# Substitutions in a minibinder designed against Rhodoferax CcmA

Target, cell shape determination protein CcmA from Rhodoferax (possibly a single domain): MEITDCDTLFVEGLVEATMDARLMEIAEPGAFKGSAEVDLAEIRGQFDGDLTVREKLVIYSTGCVSGKIRYGKLVIEEGGQLGGDIQFGALHSAKSASADKRMLVAAG

Starting minibinder, 75 residues: SKYSPEDAIKAIREVAKENGLDLLIMVKNGNMYLFLIKDGPLLVVVFKDGEVSLENDTEEAKKLFKEFKKKLEEQ

A model of the two together, with the target as the first chain:
Amino acid sequence: MEITDCDTLFVEGLVEATMDARLMEIAEPGAFKGSAEVDLAEIRGQFDGDLTVREKLVIYSTGCVSGKIRYGKLVIEEGGQLGGDIQFGALHSAKSASADKRMLVAAG
Amino acid sequence: SKYSPEDAIKAIREVAKENGLDLLIMVKNGNMYLFLIKDGPLLVVVFKDGEVSLENDTEEAKKLFKEFKKKLEEQ
Repeated sequence: MEITDCDTLFVEGLVEATMDARLMEIAEPGAFKGSAEVDLAEIRGQFDGDLTVREKLVIYSTGCVSGKIRYGKLVIEEGGQLGGDIQFGALHSAKSASADKRMLVAAG
Repeated sequence: SKYSPEDAIKAIREVAKENGLDLLIMVKNGNMYLFLIKDGPLLVVVFKDGEVSLENDTEEAKKLFKEFKKKLEEQ
């Protein structure tokens, strides 16, 4: 599944996707697997994969984030978990790339 | 606006639960919301002038939308 150019994504169940949005919230029952690039992320459930948060990543007490993680600012509540290949400084040289031929692939 | 994204997600969770369906993701883009339900109908709704309307007119979607609207208005 591929989701681009939206304001907010609320992940409520098991989702495998590639996404680009302004804000992503993962609810406690939510589990995201894949790649995401967002401005802001609020994680109460699980994320596994490649995550780039350009501004602020918030991991709540129930949240678990693992994989290749890059962020501008990080906030972790007591009990929140973060592991894997973690790098402060999510910004890199911006280059426009045309990758407009993507199909949505639902993960179950 | 009359309804927040939090109001919308709470209502659709309840509708999905009552119908034995799994909500996967809610996508918000402006005043348009997309509800992706595992093995269920796609719902595309628009909030305008304090009202909510269904954009994708299938029979299964209409049924869930009526339940969603009722739940939303009860909050």

The site was centred on target residues C6 to G13, a strand and the loop after it. The binder's first strand ran alongside, with L24, M26 and K28 forming backbone hydrogen bonds to target D7, T8, F10, E12 and G13. The intervening side chains, I25 and V27, met target C6, L9 and V11. The binder's first helix lay over target F10 and E12, where R13 formed a salt bridge with the glutamate.

Every structure and effect reported here was computed from a prediction of the interface, not measured. Each design was made from, and compared with, the best one up to that point, called the template. Residues belong to the binder unless marked as the target's.

## Design 1: L24K

L24, in the first strand, paired with the backbone of target E12 and G13 and rested against that glycine. In our computational screen, L24K was predicted to weaken binding greatly. No reliable complex was obtained. Lysine can make the same backbone bonds, so the cause probably lay in the side chain, which put a charge where leucine had packed.

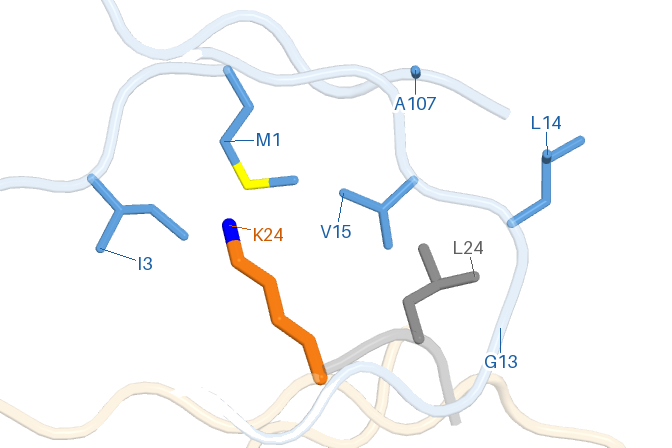
L24K laid onto the template's pose, with the old side chain gray, the new one orange and target residues, including G13, L14 and V15, blue. The close-ups each come from a single predicted structure, whose polar contacts are dashed; only those that persist from model to model count as bonds in the text.

## Design 2: M26F+K28R+L36M+K38L

M26 lay against target F10, K28 formed a salt bridge with target D7, and L36 touched target M1; K38 had no persistent partner. With these substitutions, the binder was predicted to grip the target far worse. It could not be placed with confidence. A rigid ring at position 26 may have crowded target F10, but no single change was isolated.

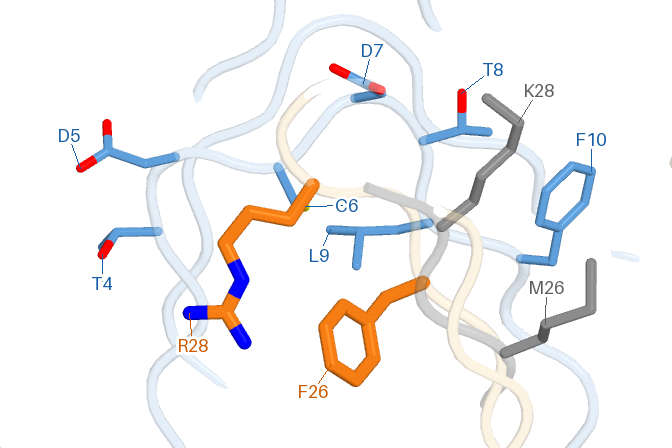
K28R and M26F laid onto the template's pose, beside target D7, T8 and F10.

## Design 3: L23I+I25T

L23, in the loop before the first strand, contacted target E12, and I25 sat against target L9 and V11. Built from the template, the L23I+I25T variant was modelled as much the weaker binder. Its position on the target was uncertain. Threonine, smaller and more polar than isoleucine, plausibly suited the hydrophobic patch poorly, although L23I may also have contributed.

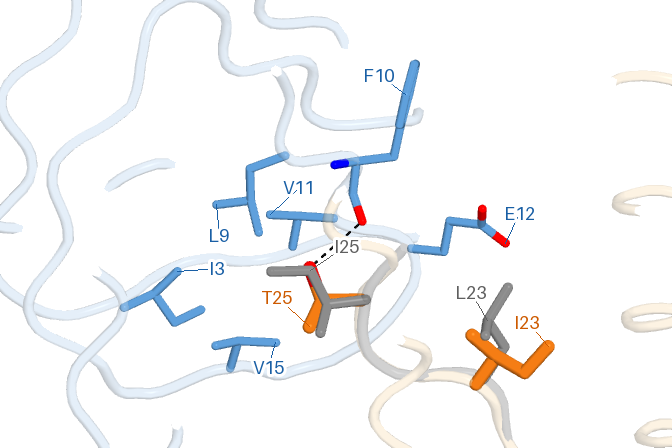
I25T and L23I with target L9, V11 and E12.

## Design 4: I9F+L23M+V27F+L36Y

I9 and L23 both touched target E12, V27 met target C6 and L9, and L36 reached target M1. Of the two, template and variant, the better predicted binder was the template, by a wide margin. The variant had no dependable binding mode. Three new aromatic rings may have been too bulky for the paired strands to stay together.

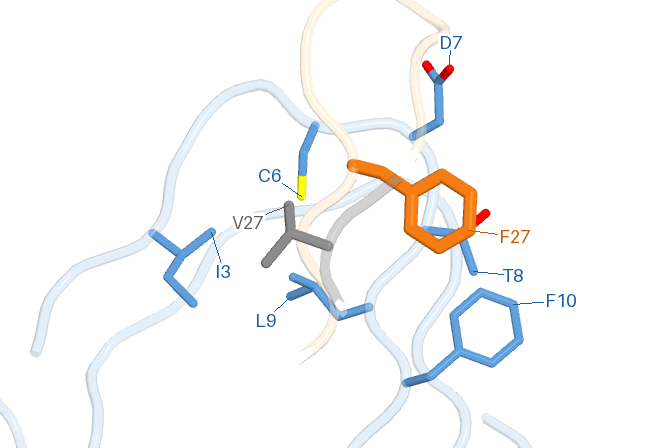
V27F laid onto the template's pose, near target I3, C6 and L9.

## Design 5: I9F+L23M+I25L+K38F

This design replaced I9 and L23 beside target E12, I25 on target L9 and V11, and the noncontacting K38. We read the prediction as a large loss for binding. With no trustworthy complex, contacts could not explain it. I9F and L23M were shared with design 4, making them suspects, but neither was tested alone.

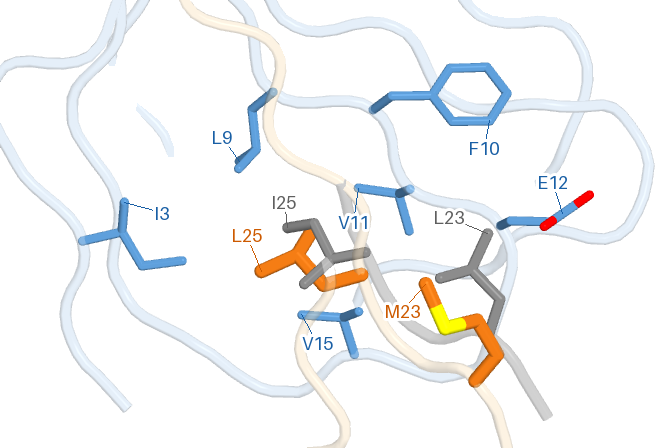
I25L and L23M with target L9, V11 and E12.

## Design 6: I25M

I25 pointed from the first strand toward target L9 and V11. Under I25M, interaction with the target was predicted to be favoured. Methionine kept the contact with target V11 and exchanged target L9 for M1, I3 and V15. Its longer, unbranched side chain probably reached more of this hydrophobic surface. The variant became the template.

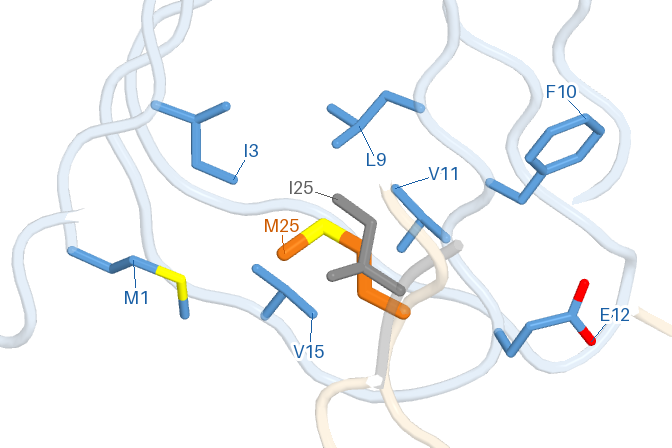
I25M among target M1, I3, L9, V11 and V15.

## Design 7: N29K+Y33W

N29, at the end of the first strand, touched target C6 and M103, while Y33, in the second strand, made no lasting contact. In the screen, N29K+Y33W was predicted to strengthen binding. K29 hydrogen-bonded to the backbone of target T4 and lay along target D5 and C6. W33 reached target F10, and I9 shifted there from target E12. The larger ring may have covered the phenylalanine better, though this design alone could not apportion the gain. Both substitutions were carried forward.

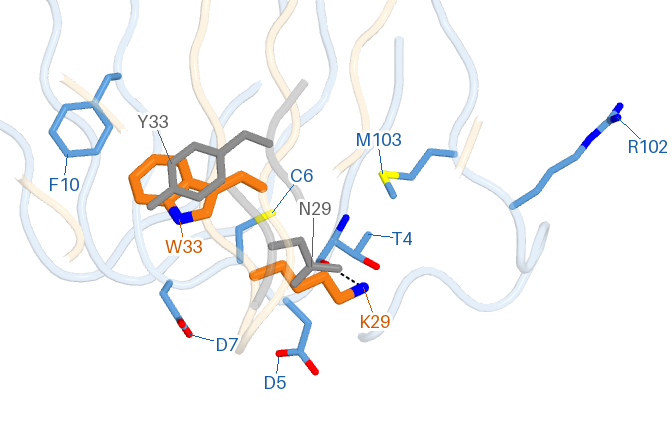
N29K and Y33W with target T4, D5, C6 and F10.

## Design 8: I9K+D39N

I9, in the first helix, now rested on target F10, and the loop residue D39 had no regular partner. With I9K+D39N, the binder was expected to grip the target about as well as before. K9 still lay on target F10, presumably through the hydrocarbon part of its side chain, and N39 remained uninvolved. The template was retained.

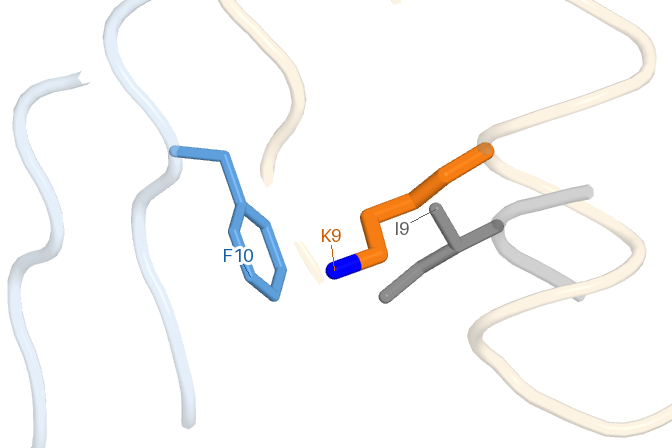
I9K beside target F10.

## Design 9: P5E+I9K+L36N+S53V

In the template, I9 contacted target F10 and L36 contacted target M1, whereas neither P5 nor S53 engaged the target consistently. The variant built from it was modelled as the stronger binder.

E5 and K9 both lay against target F10, and K9 formed a salt bridge with target E25, although E5 brought a like charge near that residue. N36 only grazed target M1. Elsewhere, L23, M25 and V27 gained contacts with target E12, I3 and M103, respectively, while K28 lost its salt bridge to target D7 and K29 its bond to target T4. Fuller packing and the new charge pair may have outweighed these losses. I9K had brought no gain in design 8, so it could not be credited alone. All four substitutions entered the template.

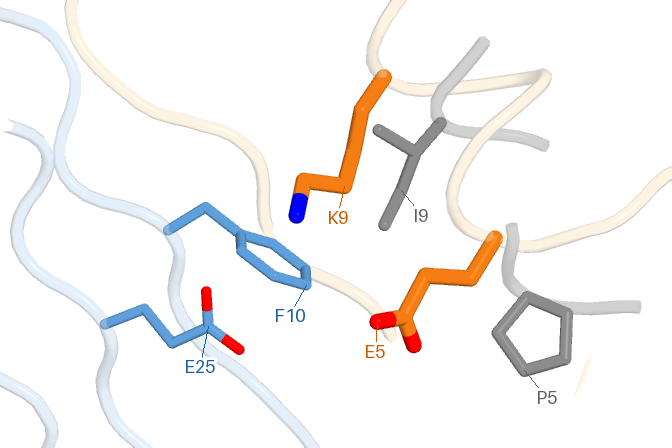
I9K and P5E with target F10 and E25.

## Design 10: L23F

L23 leaned on target E12 and made a backbone hydrogen bond with target G13. Between the template and the L23F variant, the better predicted binder was the template. F23 touched target F10 and E12 but lacked the backbone bond. Other contacts appeared, yet E5 left target F10 and M26 left target E12, suggesting that the ring displaced its neighbours.

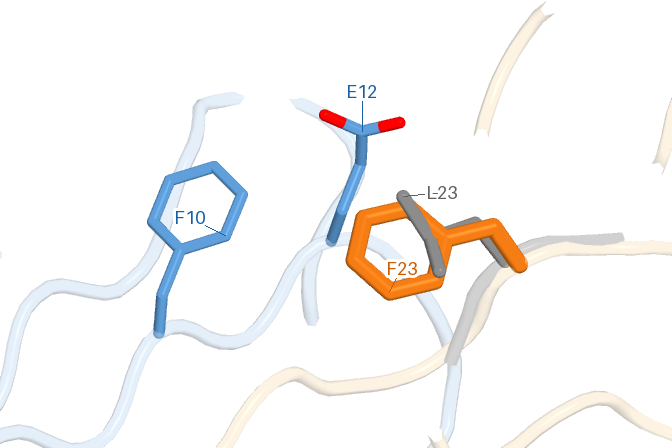
L23F beside target F10 and E12.

## Design 11: K70R

K70, in the second helix, had no stable contact with the target. On our reading of the prediction, K70R was neutral for binding. Arginine found no partner either, as was reasonable for a charge-preserving exchange away from the site. It was not adopted.

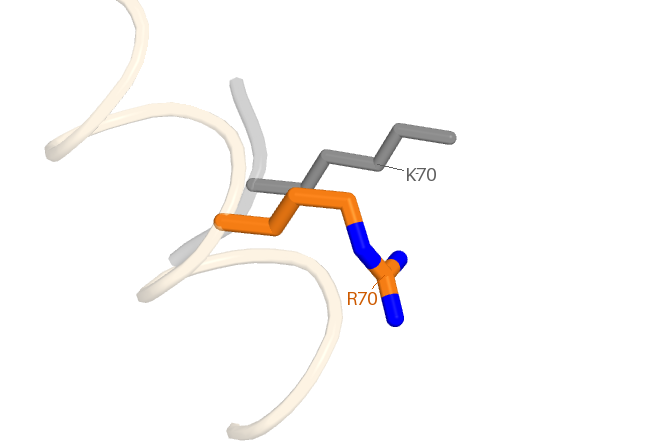
K70R, with no target residue near enough to be drawn.

## Design 12: K29N

K29 now engaged target D5 through packing, a salt bridge and a hydrogen bond to its backbone. Under the reversion K29N, interaction with the target was predicted to be essentially unaffected. Asparagine merely brushed target D5, C6 and D7, so the lysine's contacts seemed dispensable. This pointed to Y33W as the more useful part of design 7, although the background had since changed. The template kept K29.

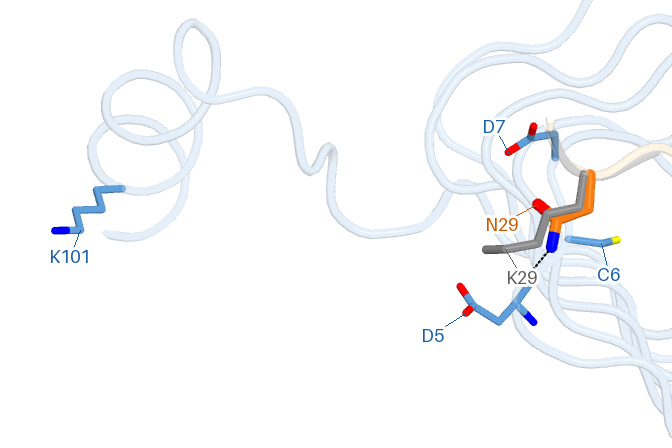
K29N near target D5, C6 and D7.

## Design 13: K28H

K28 paired with the backbone of target D7 and T8. The screen predicted that K28H would weaken binding. Histidine preserved that pairing, and the small shifts elsewhere, including added packing by V27 and K29, did not explain the result. Lysine's positive charge may have been useful near the acidic target D7 even without a persistent salt bridge.

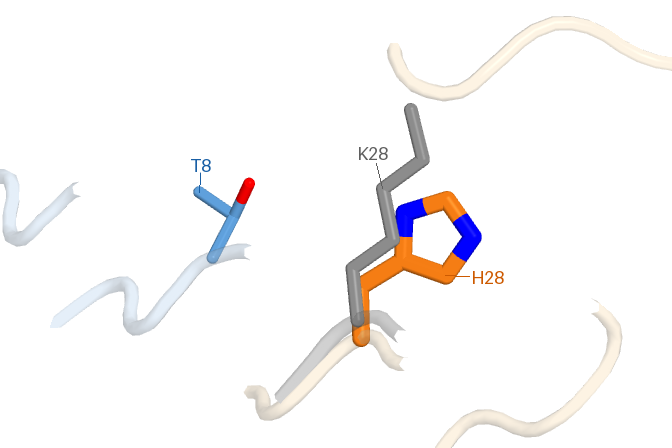
K28H beside target T8.

## Design 14: L24Y+K28D+K29R+L34V

L24 paired with target E12 and G13, and K28 with target D7 and T8. K29 engaged target D5, and L34 lay on target M103 and V105. With all four replaced, the binder's predicted grip was far poorer. No convincing complex emerged. Aspartate may have been repelled by target D7, and tyrosine may have fitted poorly against target G13, but the effects could not be separated.

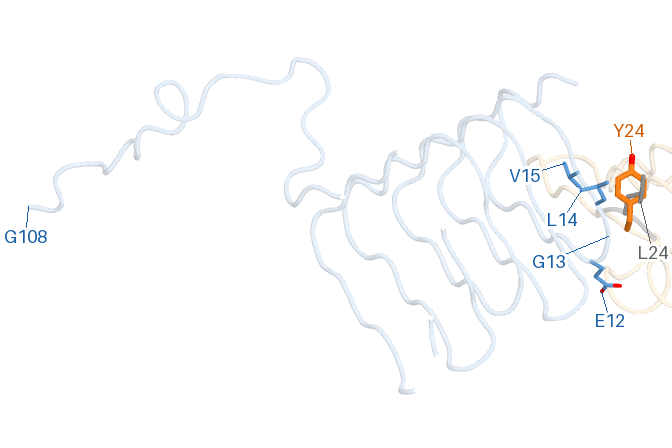
L24Y with target E12, G13, L14 and V15.

## Design 15: L23K+M25K+V27I+M32I

L23 contacted target E12 and G13, and M25 covered target M1, I3, L9 and V15. V27 touched target C6 and, like M32, target M103. Derived from the template, this variant was computed to be by far the weaker binder. Its placement was unresolved. Burying a lysine in the hydrophobic patch at position 25 was a likely cost, though three other changes accompanied it.

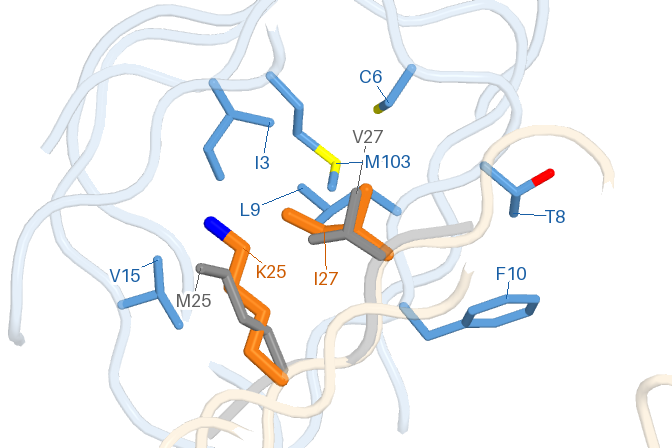
M25K and V27I laid onto the template's pose, among target I3, C6, L9, V15 and M103.

## Design 16: K29R

K29 formed a salt bridge and a hydrogen bond with target D5. Of the template and the K29R variant, neither was predicted to be the better binder. Arginine kept both interactions, added a hydrogen bond to the backbone of target K101 and lay against target K101 and M103. As with K29N, contacts at this end of the strand appeared to matter little, perhaps because water competes for them. The template was unchanged.

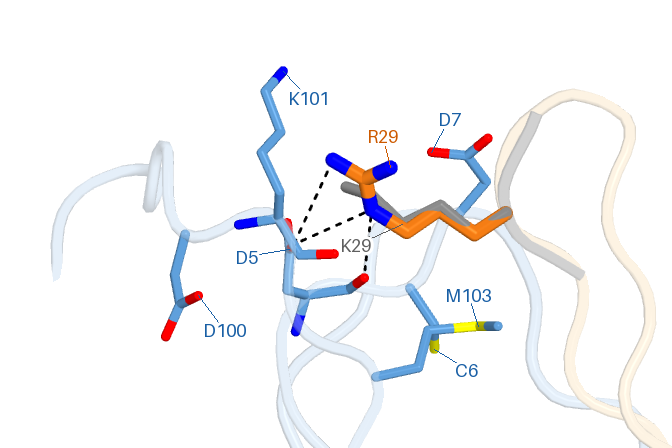
K29R with target D5, K101 and M103.

## Design 17: V27P+F47I

V27 sat against target C6 and M103, and F47, in the third strand, had no consistent target contact. We took the prediction for V27P+F47I as a large loss for binding. P27 touched target L9 and V105 instead, while L24 lost its packing on target G13 and K29 its hydrogen bond to target D5. Proline restricts the backbone and lacks an amide hydrogen, so it probably distorted the pairing strand. F47I may also have disturbed the binder's fold.

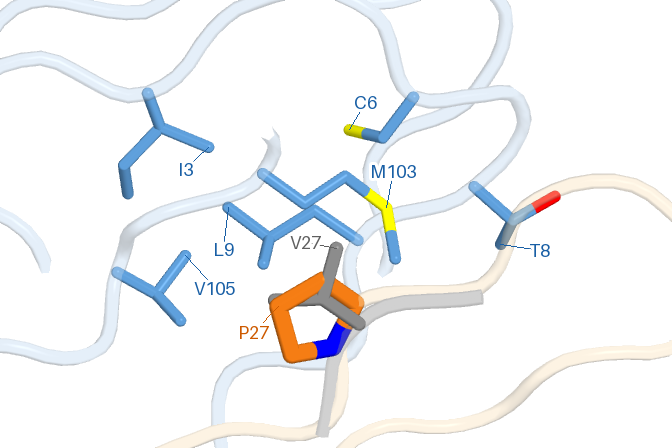
V27P with target C6, L9, M103 and V105.

## Design 18: M26L

M26 paired with the backbone of target F10 and lay across target F10 and E12. Under M26L, interaction with the target was predicted to be strongly disfavoured. Leucine kept the same partners and little changed elsewhere, so the contacts did not account for the size of the effect. A branched side chain may have fitted less closely than the flexible methionine.

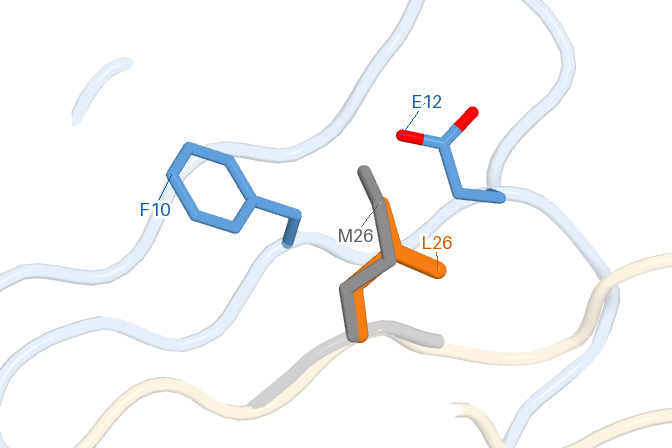
M26L beside target F10 and E12.

## Design 19: M26F+V27I+K29Q+L34R

M26 contacted target F10 and E12, V27 target C6 and M103, K29 target D5, and L34 target M103 and V105. With these substitutions, the binder was predicted to hold the target less well. F26 kept its partners, I27 exchanged target M103 for I3, and Q29 retained only the hydrogen bond to target D5. R34 made no sustained contact. Lost hydrophobic packing on target M103 and V105 was a plausible cause, as was the removal of methionine from position 26.

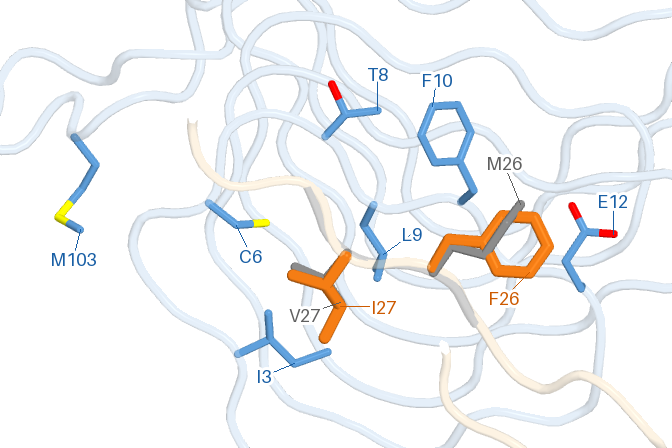
M26F and V27I with target I3, C6, F10, E12 and M103.

## The resulting design

The best overall was design 9, which differed from the start by P5E+I9K+I25M+N29K+Y33W+L36N+S53V. It was predicted to bind far better than the starting minibinder, and its interface was modelled with confidence.

Final sequence: SKYSEEDAKKAIREVAKENGLDLLMMVKKGNMWLFNIKDGPLLVVVFKDGEVVLENDTEEAKKLFKEFKKKLEEQ

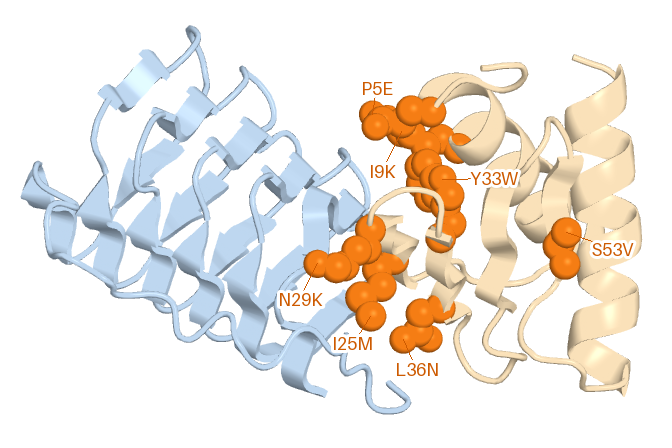
The whole final complex, with the target pale blue, the binder pale orange and the side chains that differ from the start as orange spheres.

## What the predictions favoured

The predictions favoured a regular binder strand, residues 24 to 28, paired with the backbone of target D7 to G13. Methionine was preferred at position 25, the only individually isolated gain, where it spanned target M1, I3, L9 and V15. It was also preferred at position 26, where even leucine was a poor replacement. Leucine at 23 and 24, valine at 27 and lysine at 28 were never improved upon.

Around this strand, the best model surrounded target F10 with E5, K9 and W33, set the basic K9 and R13 against target E25 and E12, and covered target M103 and V105 with the hydrophobic pair M32 and L34. Their separate contributions were not established. Position 29 accepted lysine, arginine or asparagine about equally.

The predictions argued against lysine at 24, phenylalanine at 23, leucine at 26 and histidine at 28. Less directly, combined substitutions argued against polar or charged residues at 25, proline or a large ring at 27, an acid at 28 and arginine at 34. Flexible nonpolar side chains on an undistorted strand appeared to matter more for predicted binding than extra polar contacts at its end.